The target was a response regulator transcription factor from Caldilineaceae.

Target sequence: MASQTILVIEDEASTSKLLSHILRREGYQVHTARTGPEGLRLAHEVQPDLIILDIVLPGMDGYEVCRYLRADPDTEKVPILMLTAMGRPADQRVGFEMGADDYITKPFVLADLLNRIRSIFFFSNSSIF

Starting nanobody (VHH), numbered sequentially along the chain: QVKLEESGGGLVQAGGSLRLSCAASGRTEDIIRMGWFRQTPGKERELVAAIRINTGYIHYADSVKGRFTISRDNAKSTVYLQMNSLKPEDTAVYYCAAALFGSTDVYWGPGTQVTVSS

Predicted complex (target, then binder):
């Protein structure tokens, strides 16, 4: 049975390693990118089932990455879960309007992150455990 | 915070059509996904069709592609499921579901029975 693939776009190494470890333990295939441009390239190459996207990235930020993903037919339908340092209502609305599927604020509870991922997959006919 | 109410279920002969409606009320501005699930006795609920509210993208289960169409009222928080070419295998309780942006909760309607006779 094929497992779902998650692309993590996160510049902070300890966060990226933690997410990769947890998601692989849950049975996902995980790829990581440390920059927006690397993330865009891997989104095409890997064709992930979900992108976890940190808003704060060096150079091209997560909002710009989201815009490029939604403008490209090859990636426009991929669900996006945004990671944000602040949960301000205005920031949440920007993510929603740019086509994000959900968000979570840092620092996050790992169980909450996993539940949001499962909810996104629940509405996409993906396996839910 | 969100209430879902289905309507339009009933008994229909194989090959026939039904249209289900799901009206959402309450905190509808935060709804990010809505969809239809179904459950037959002894099985878990399965996704039938879903729509991503902010992008308009639609997903269908393979078993209903080409026969069912999900749509949304542009002005209202109402989602429809047009079910054509119905088969006895489509017999189930159909549930409307909604997920809110920034929440882990999934809201459910009470369900509506669809029965397809041969």

All structures and effects on binding described here came from computational prediction, and none was measured in a laboratory.

The first step, R33I in CDR1, scored below the starting design. The binder's Arg33 had hydrogen-bonded to the side chain of target Ser119 and the backbone of Asp101, while lying against Ile120 and Phe123. Isoleucine kept only the Phe123 contact. The loss of these polar bonds probably explained the decline, and the starting sequence remained the working design.

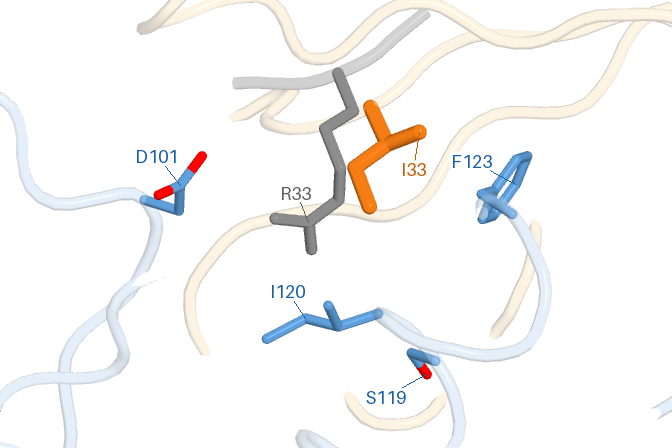
R33I beside target Asp101, Ser119, Ile120 and Phe123, with the old side chain in gray, the new one in orange and target residues in blue. These views use one predicted model apiece and draw its polar contacts as dashes; some don't hold up in repeat predictions, and the text doesn't count them.

With D30Y/N54M/T104D, predicted affinity was far lower. The binder's Asp30 had made no consistent contact, but its Asn54 had hydrogen-bonded to the backbone of target Phe96 and Ala100, and its Thr104 had rested against target Asn115 and Arg116. The variant could not be placed reliably on the target. Methionine cannot reproduce the bonds of an asparagine amide, which may have mattered, although the three edits were not separated.

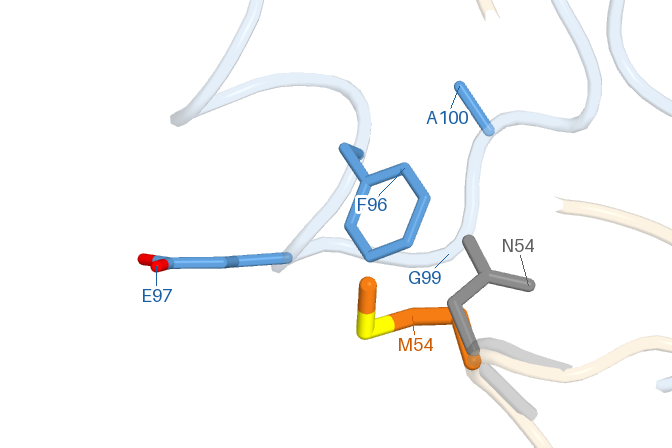
N54M laid onto the earlier design's pose, near target Phe96, Glu97, Gly99 and Ala100.

F101R, in CDR3, scored below the working design. The binder's Phe101 had covered a patch formed by target Gln92, Phe96 and Ala100 through Tyr103. Arginine touched only Phe96, and the binder's Thr104 lost contact with target Arg116. A flexible, charged side chain appeared poorly suited to this partly aromatic surface.

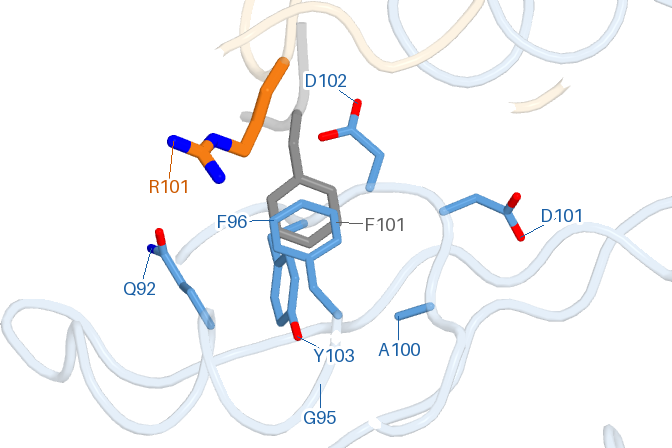
F101R among target Gln92, Phe96, Ala100, Asp101, Asp102 and Tyr103.

The next step, R52F/T55S/G102Y, gave higher predicted affinity and became the working design. In CDR2, Arg52 had formed a salt bridge with target Asp101 and a hydrogen bond to the Lys77 backbone, but had also sat near the like charge of target Arg70. Phenylalanine instead fitted against target Pro79, Asp101, Phe123 and Ser124. The binder's Ser55 kept threonine's contact with target Gly99 and added a hydrogen bond to Asp101. In CDR3, Tyr102 only grazed the target, giving up the backbone hydrogen bonds from Gly102 to target Asp102 and Arg116. The binder's Arg33 also gained a salt bridge with target Asp102. Replacing charge repulsion with aromatic packing was a plausible source of the gain, but no edit was tested alone.

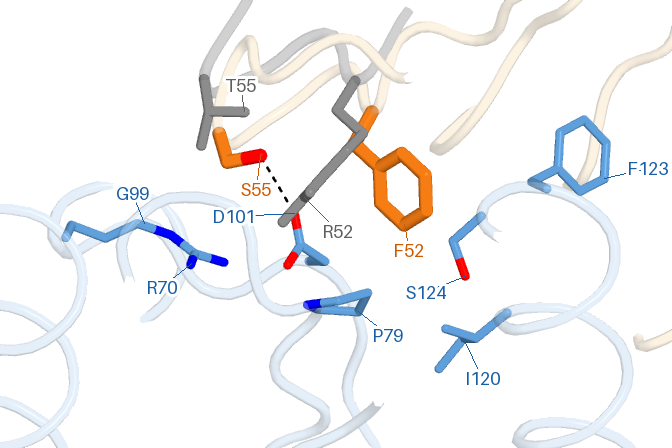
R52F and T55S with target Arg70, Pro79, Gly99, Asp101, Phe123 and Ser124.

F52T/Y57V/A99L scored far below the new working design. The edits shortened the binder's Phe52, removed the Tyr57 ring from target Arg70, Glu76 and Lys77, and enlarged Ala99, which had lain against target Phe123. No dependable binding arrangement emerged. Lost packing in CDR2 or crowding near Phe123 could each have contributed.

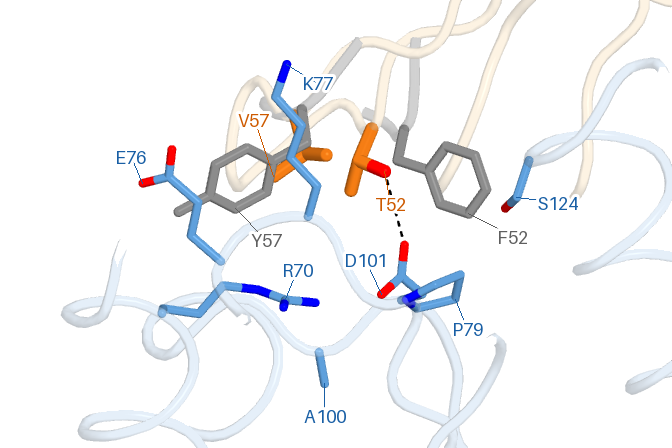
F52T and Y57V near target Arg70, Glu76, Lys77, Pro79, Asp101 and Ser124.

When R33I was applied to this working design, predicted affinity was far lower. Isoleucine again touched only target Phe123, this time forfeiting the Asp102 salt bridge along with the Ser119 hydrogen bond and the Ile120 contact. The binder's Phe52 also came away from target Pro79 and Phe123, suggesting that Arg33 helped seat its neighbors.

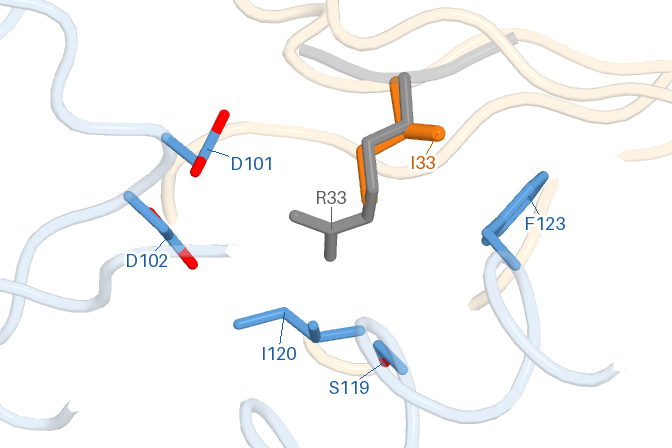
R33I beside target Asp101, Asp102, Ser119, Ile120 and Phe123.

N54R scored below the working design. Arginine preserved the contact with target Phe96, but lost the hydrogen bonds from the binder's Asn54 to the backbone of target Phe96 and Ala100. It also brought a positive charge close to target Arg93. A short, neutral amide seemed the better match for these exposed backbone groups.

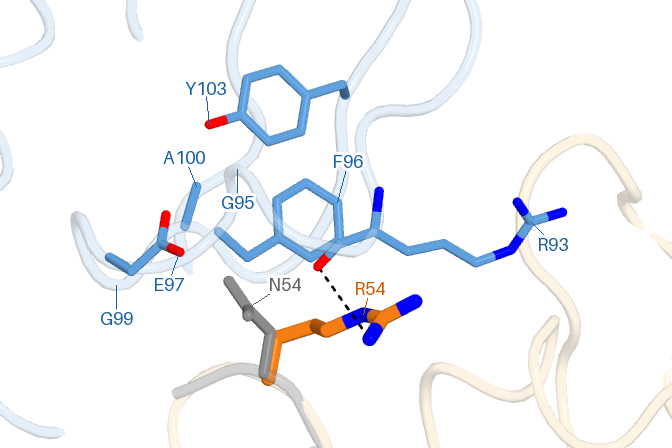
N54R near target Arg93, Phe96, Glu97, Gly99 and Ala100.

F101L left predicted affinity about the same and was not carried forward. Leucine lost the ring's contacts with target Gln92, Phe96 and Tyr103, while the backbone hydrogen bond to target Arg116 persisted. New interactions elsewhere, including a salt bridge from the binder's Asp30 to target Arg93, may have compensated. The ring was therefore dispensable in this design, although arginine had been unfavorable in the starting one.

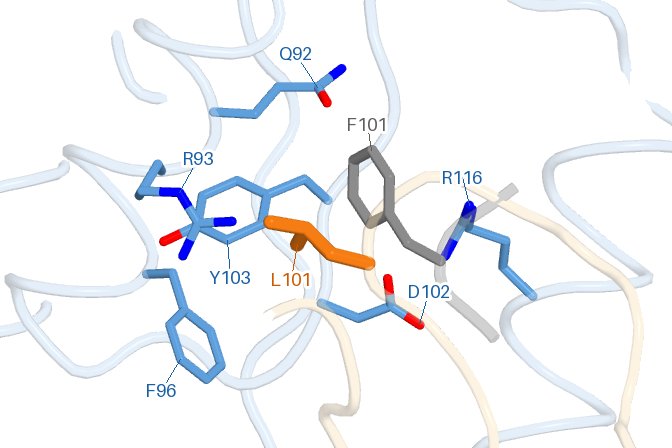
F101L with target Gln92, Arg93, Phe96, Tyr103 and Arg116.

R33L scored far below the working design. Leucine could supply neither the salt bridge to target Asp102 nor the hydrogen bond to Ser119, and the model found no convincing placement for the binder. As with isoleucine, hydrophobic bulk apparently could not stand in for arginine's polar tip.

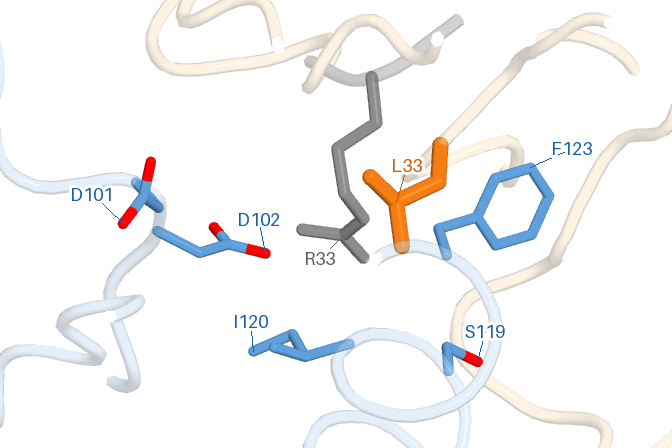
R33L near target Asp101, Asp102, Ser119, Ile120 and Phe123.

For M34W/S55Y/Y102D, predicted affinity was lower. Binder positions 34 and 102 were marginal to the interface both before and after the edits. The clearest change was at position 55, where tyrosine leaned on target Arg70 and gave up serine's Asp101 hydrogen bond and Gly99 contact. The binder's Phe52 also lost target Pro79. The larger residue may have unsettled CDR2, though tryptophan at the normally inward-facing position 34 could also have strained the nanobody.

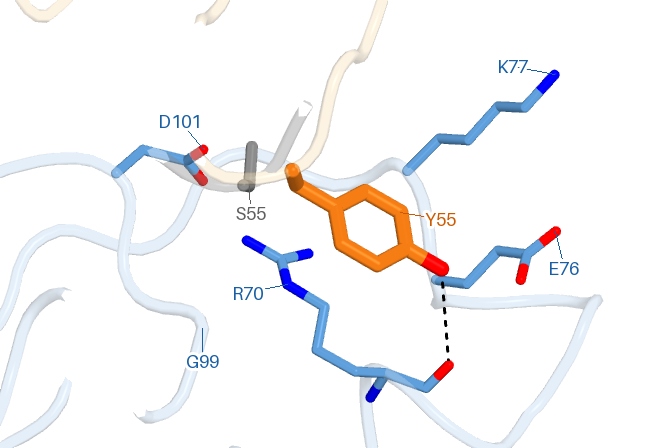
S55Y near target Arg70, Glu76, Lys77, Gly99 and Asp101.

R33K/F52L/L100V also scored below the working design. The binder shifted on the target, and its Lys33 bonded to target Ser119 and the Phe129 backbone, with no salt bridge to Asp102. Its Leu52 kept target Pro79 and Asp101 but exchanged Phe123 and Ser124 for Phe122, while Val100 lost leucine's faint contact with target Arg116. The binder's Phe37 and Ala50 both left target Phe123, so a weaker hold on that ring may have contributed.

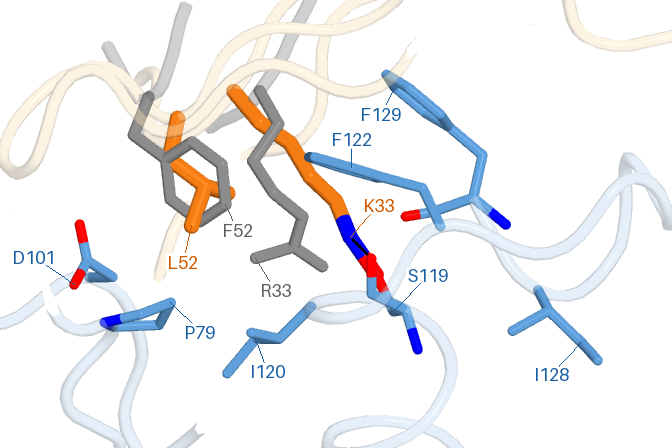
R33K and F52L with target Pro79, Asp101, Ser119, Ile120, Phe122 and Phe129.

R33K alone gave far lower predicted affinity. The binder again moved, with lysine turning to target Phe129 and abandoning all of arginine's partners, and the binder's Phe37 lost target Phe123. Positive charge was thus insufficient. Arginine's longer reach and broad guanidinium group were probably needed to engage target Asp102 and Ser119 together.

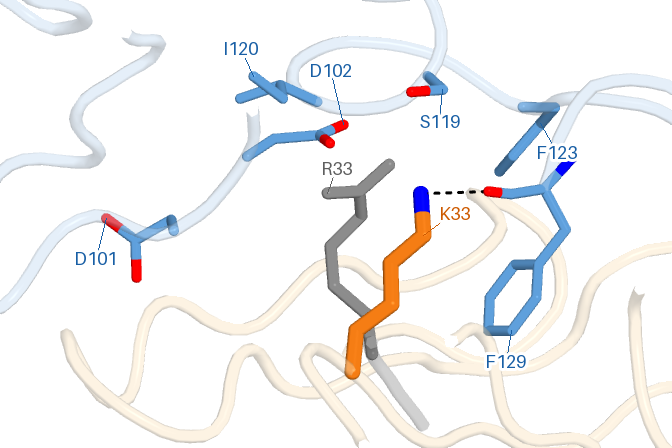
R33K near target Asp102, Ser119, Ile120, Phe123 and Phe129.

Y57S scored above the working design and replaced it. The binder's Tyr57 had lain across target Arg70, Glu76 and Lys77, whereas serine touched only Lys77. No new contact accounted for the gain. One possibility was that these charged residues were better left exposed to water than covered by a ring.

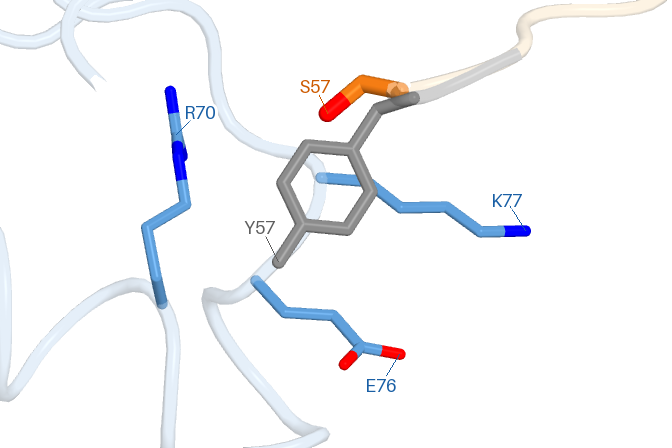
Y57S beside target Arg70, Glu76 and Lys77.

With R33Y/H59L/A98S, predicted affinity was far lower. The edits removed the binder's Arg33, replaced His59 where it met target Pro79 and Ser124, and altered Ala98, which had only brushed target Phe123. The resulting complex was too uncertain to interpret. Given the single edits at position 33, losing arginine was a likely cause, but the other two edits could not be excluded.

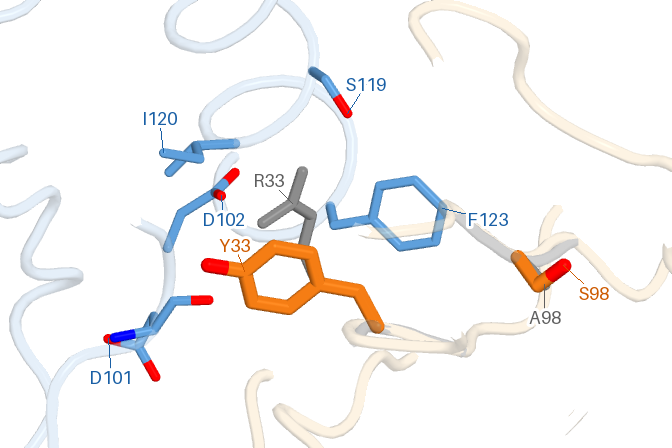
R33Y and A98S laid onto the earlier design's pose, near target Asp101, Asp102, Ser119, Ile120 and Phe123.

S55D scored far below the working design. The binder's Ser55 had touched target Arg70 and hydrogen-bonded to Asp101. Aspartate gained a salt bridge with Arg70, but lost that hydrogen bond and placed its negative charge beside the Asp101 carboxylate. The repulsion and the missing bond probably outweighed the new ion pair.

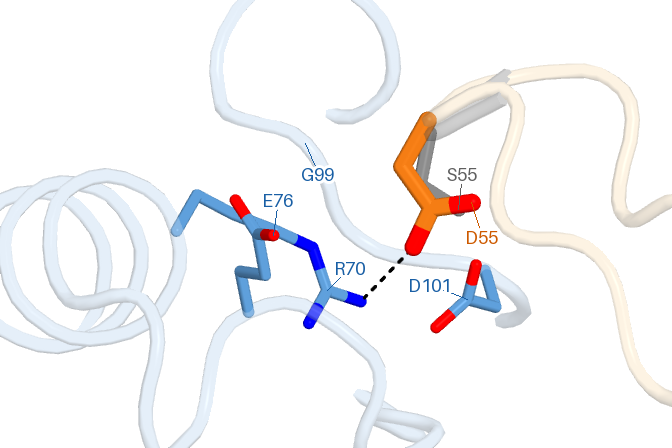
S55D near target Arg70, Glu76, Gly99 and Asp101.

The best design overall carried R52F/T55S/Y57S/G102Y. It scored far above the starting design, and its interface was predicted with confidence.

Final sequence: QVKLEESGGGLVQAGGSLRLSCAASGRTEDIIRMGWFRQTPGKERELVAAIFINSGSIHYADSVKGRFTISRDNAKSTVYLQMNSLKPEDTAVYYCAAALFYSTDVYWGPGTQVTVSS

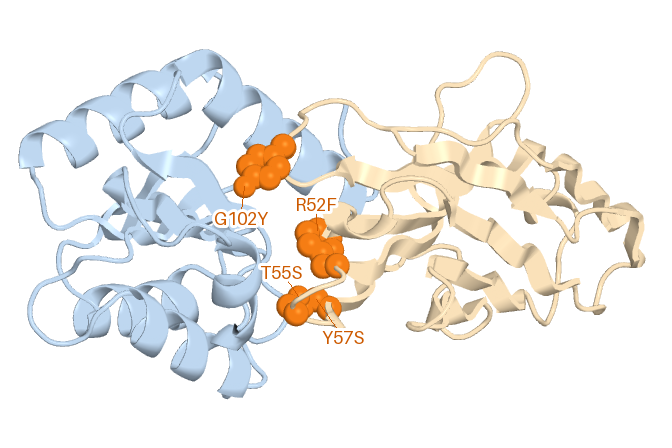
The final complex, with the target in pale blue, the binder in pale orange and the side chains that differ from the start as orange spheres.

Taken together, the predictions favored a binder that enclosed target Phe123 in nonpolar side chains and supplied well-placed polar partners nearby. The binder's Phe37, Leu47, Ala50, Phe52, Ala97, Ala99 and Val106 surrounded that ring, with Trp108 on the adjacent target Phe122. The clearest requirement was arginine at binder position 33, linking target Asp102 and Ser119. In CDR2, the preferred combination was phenylalanine at 52, asparagine at 54 for the target backbone, a small neutral hydrogen-bond donor at 55 for target Asp101, and serine rather than tyrosine at 57. Binder position 101 accepted either phenylalanine or leucine. The predictions argued against replacing Arg33, even with lysine, against arginine at 54 or 101, and against an acidic residue at 55, even where it gained a salt bridge.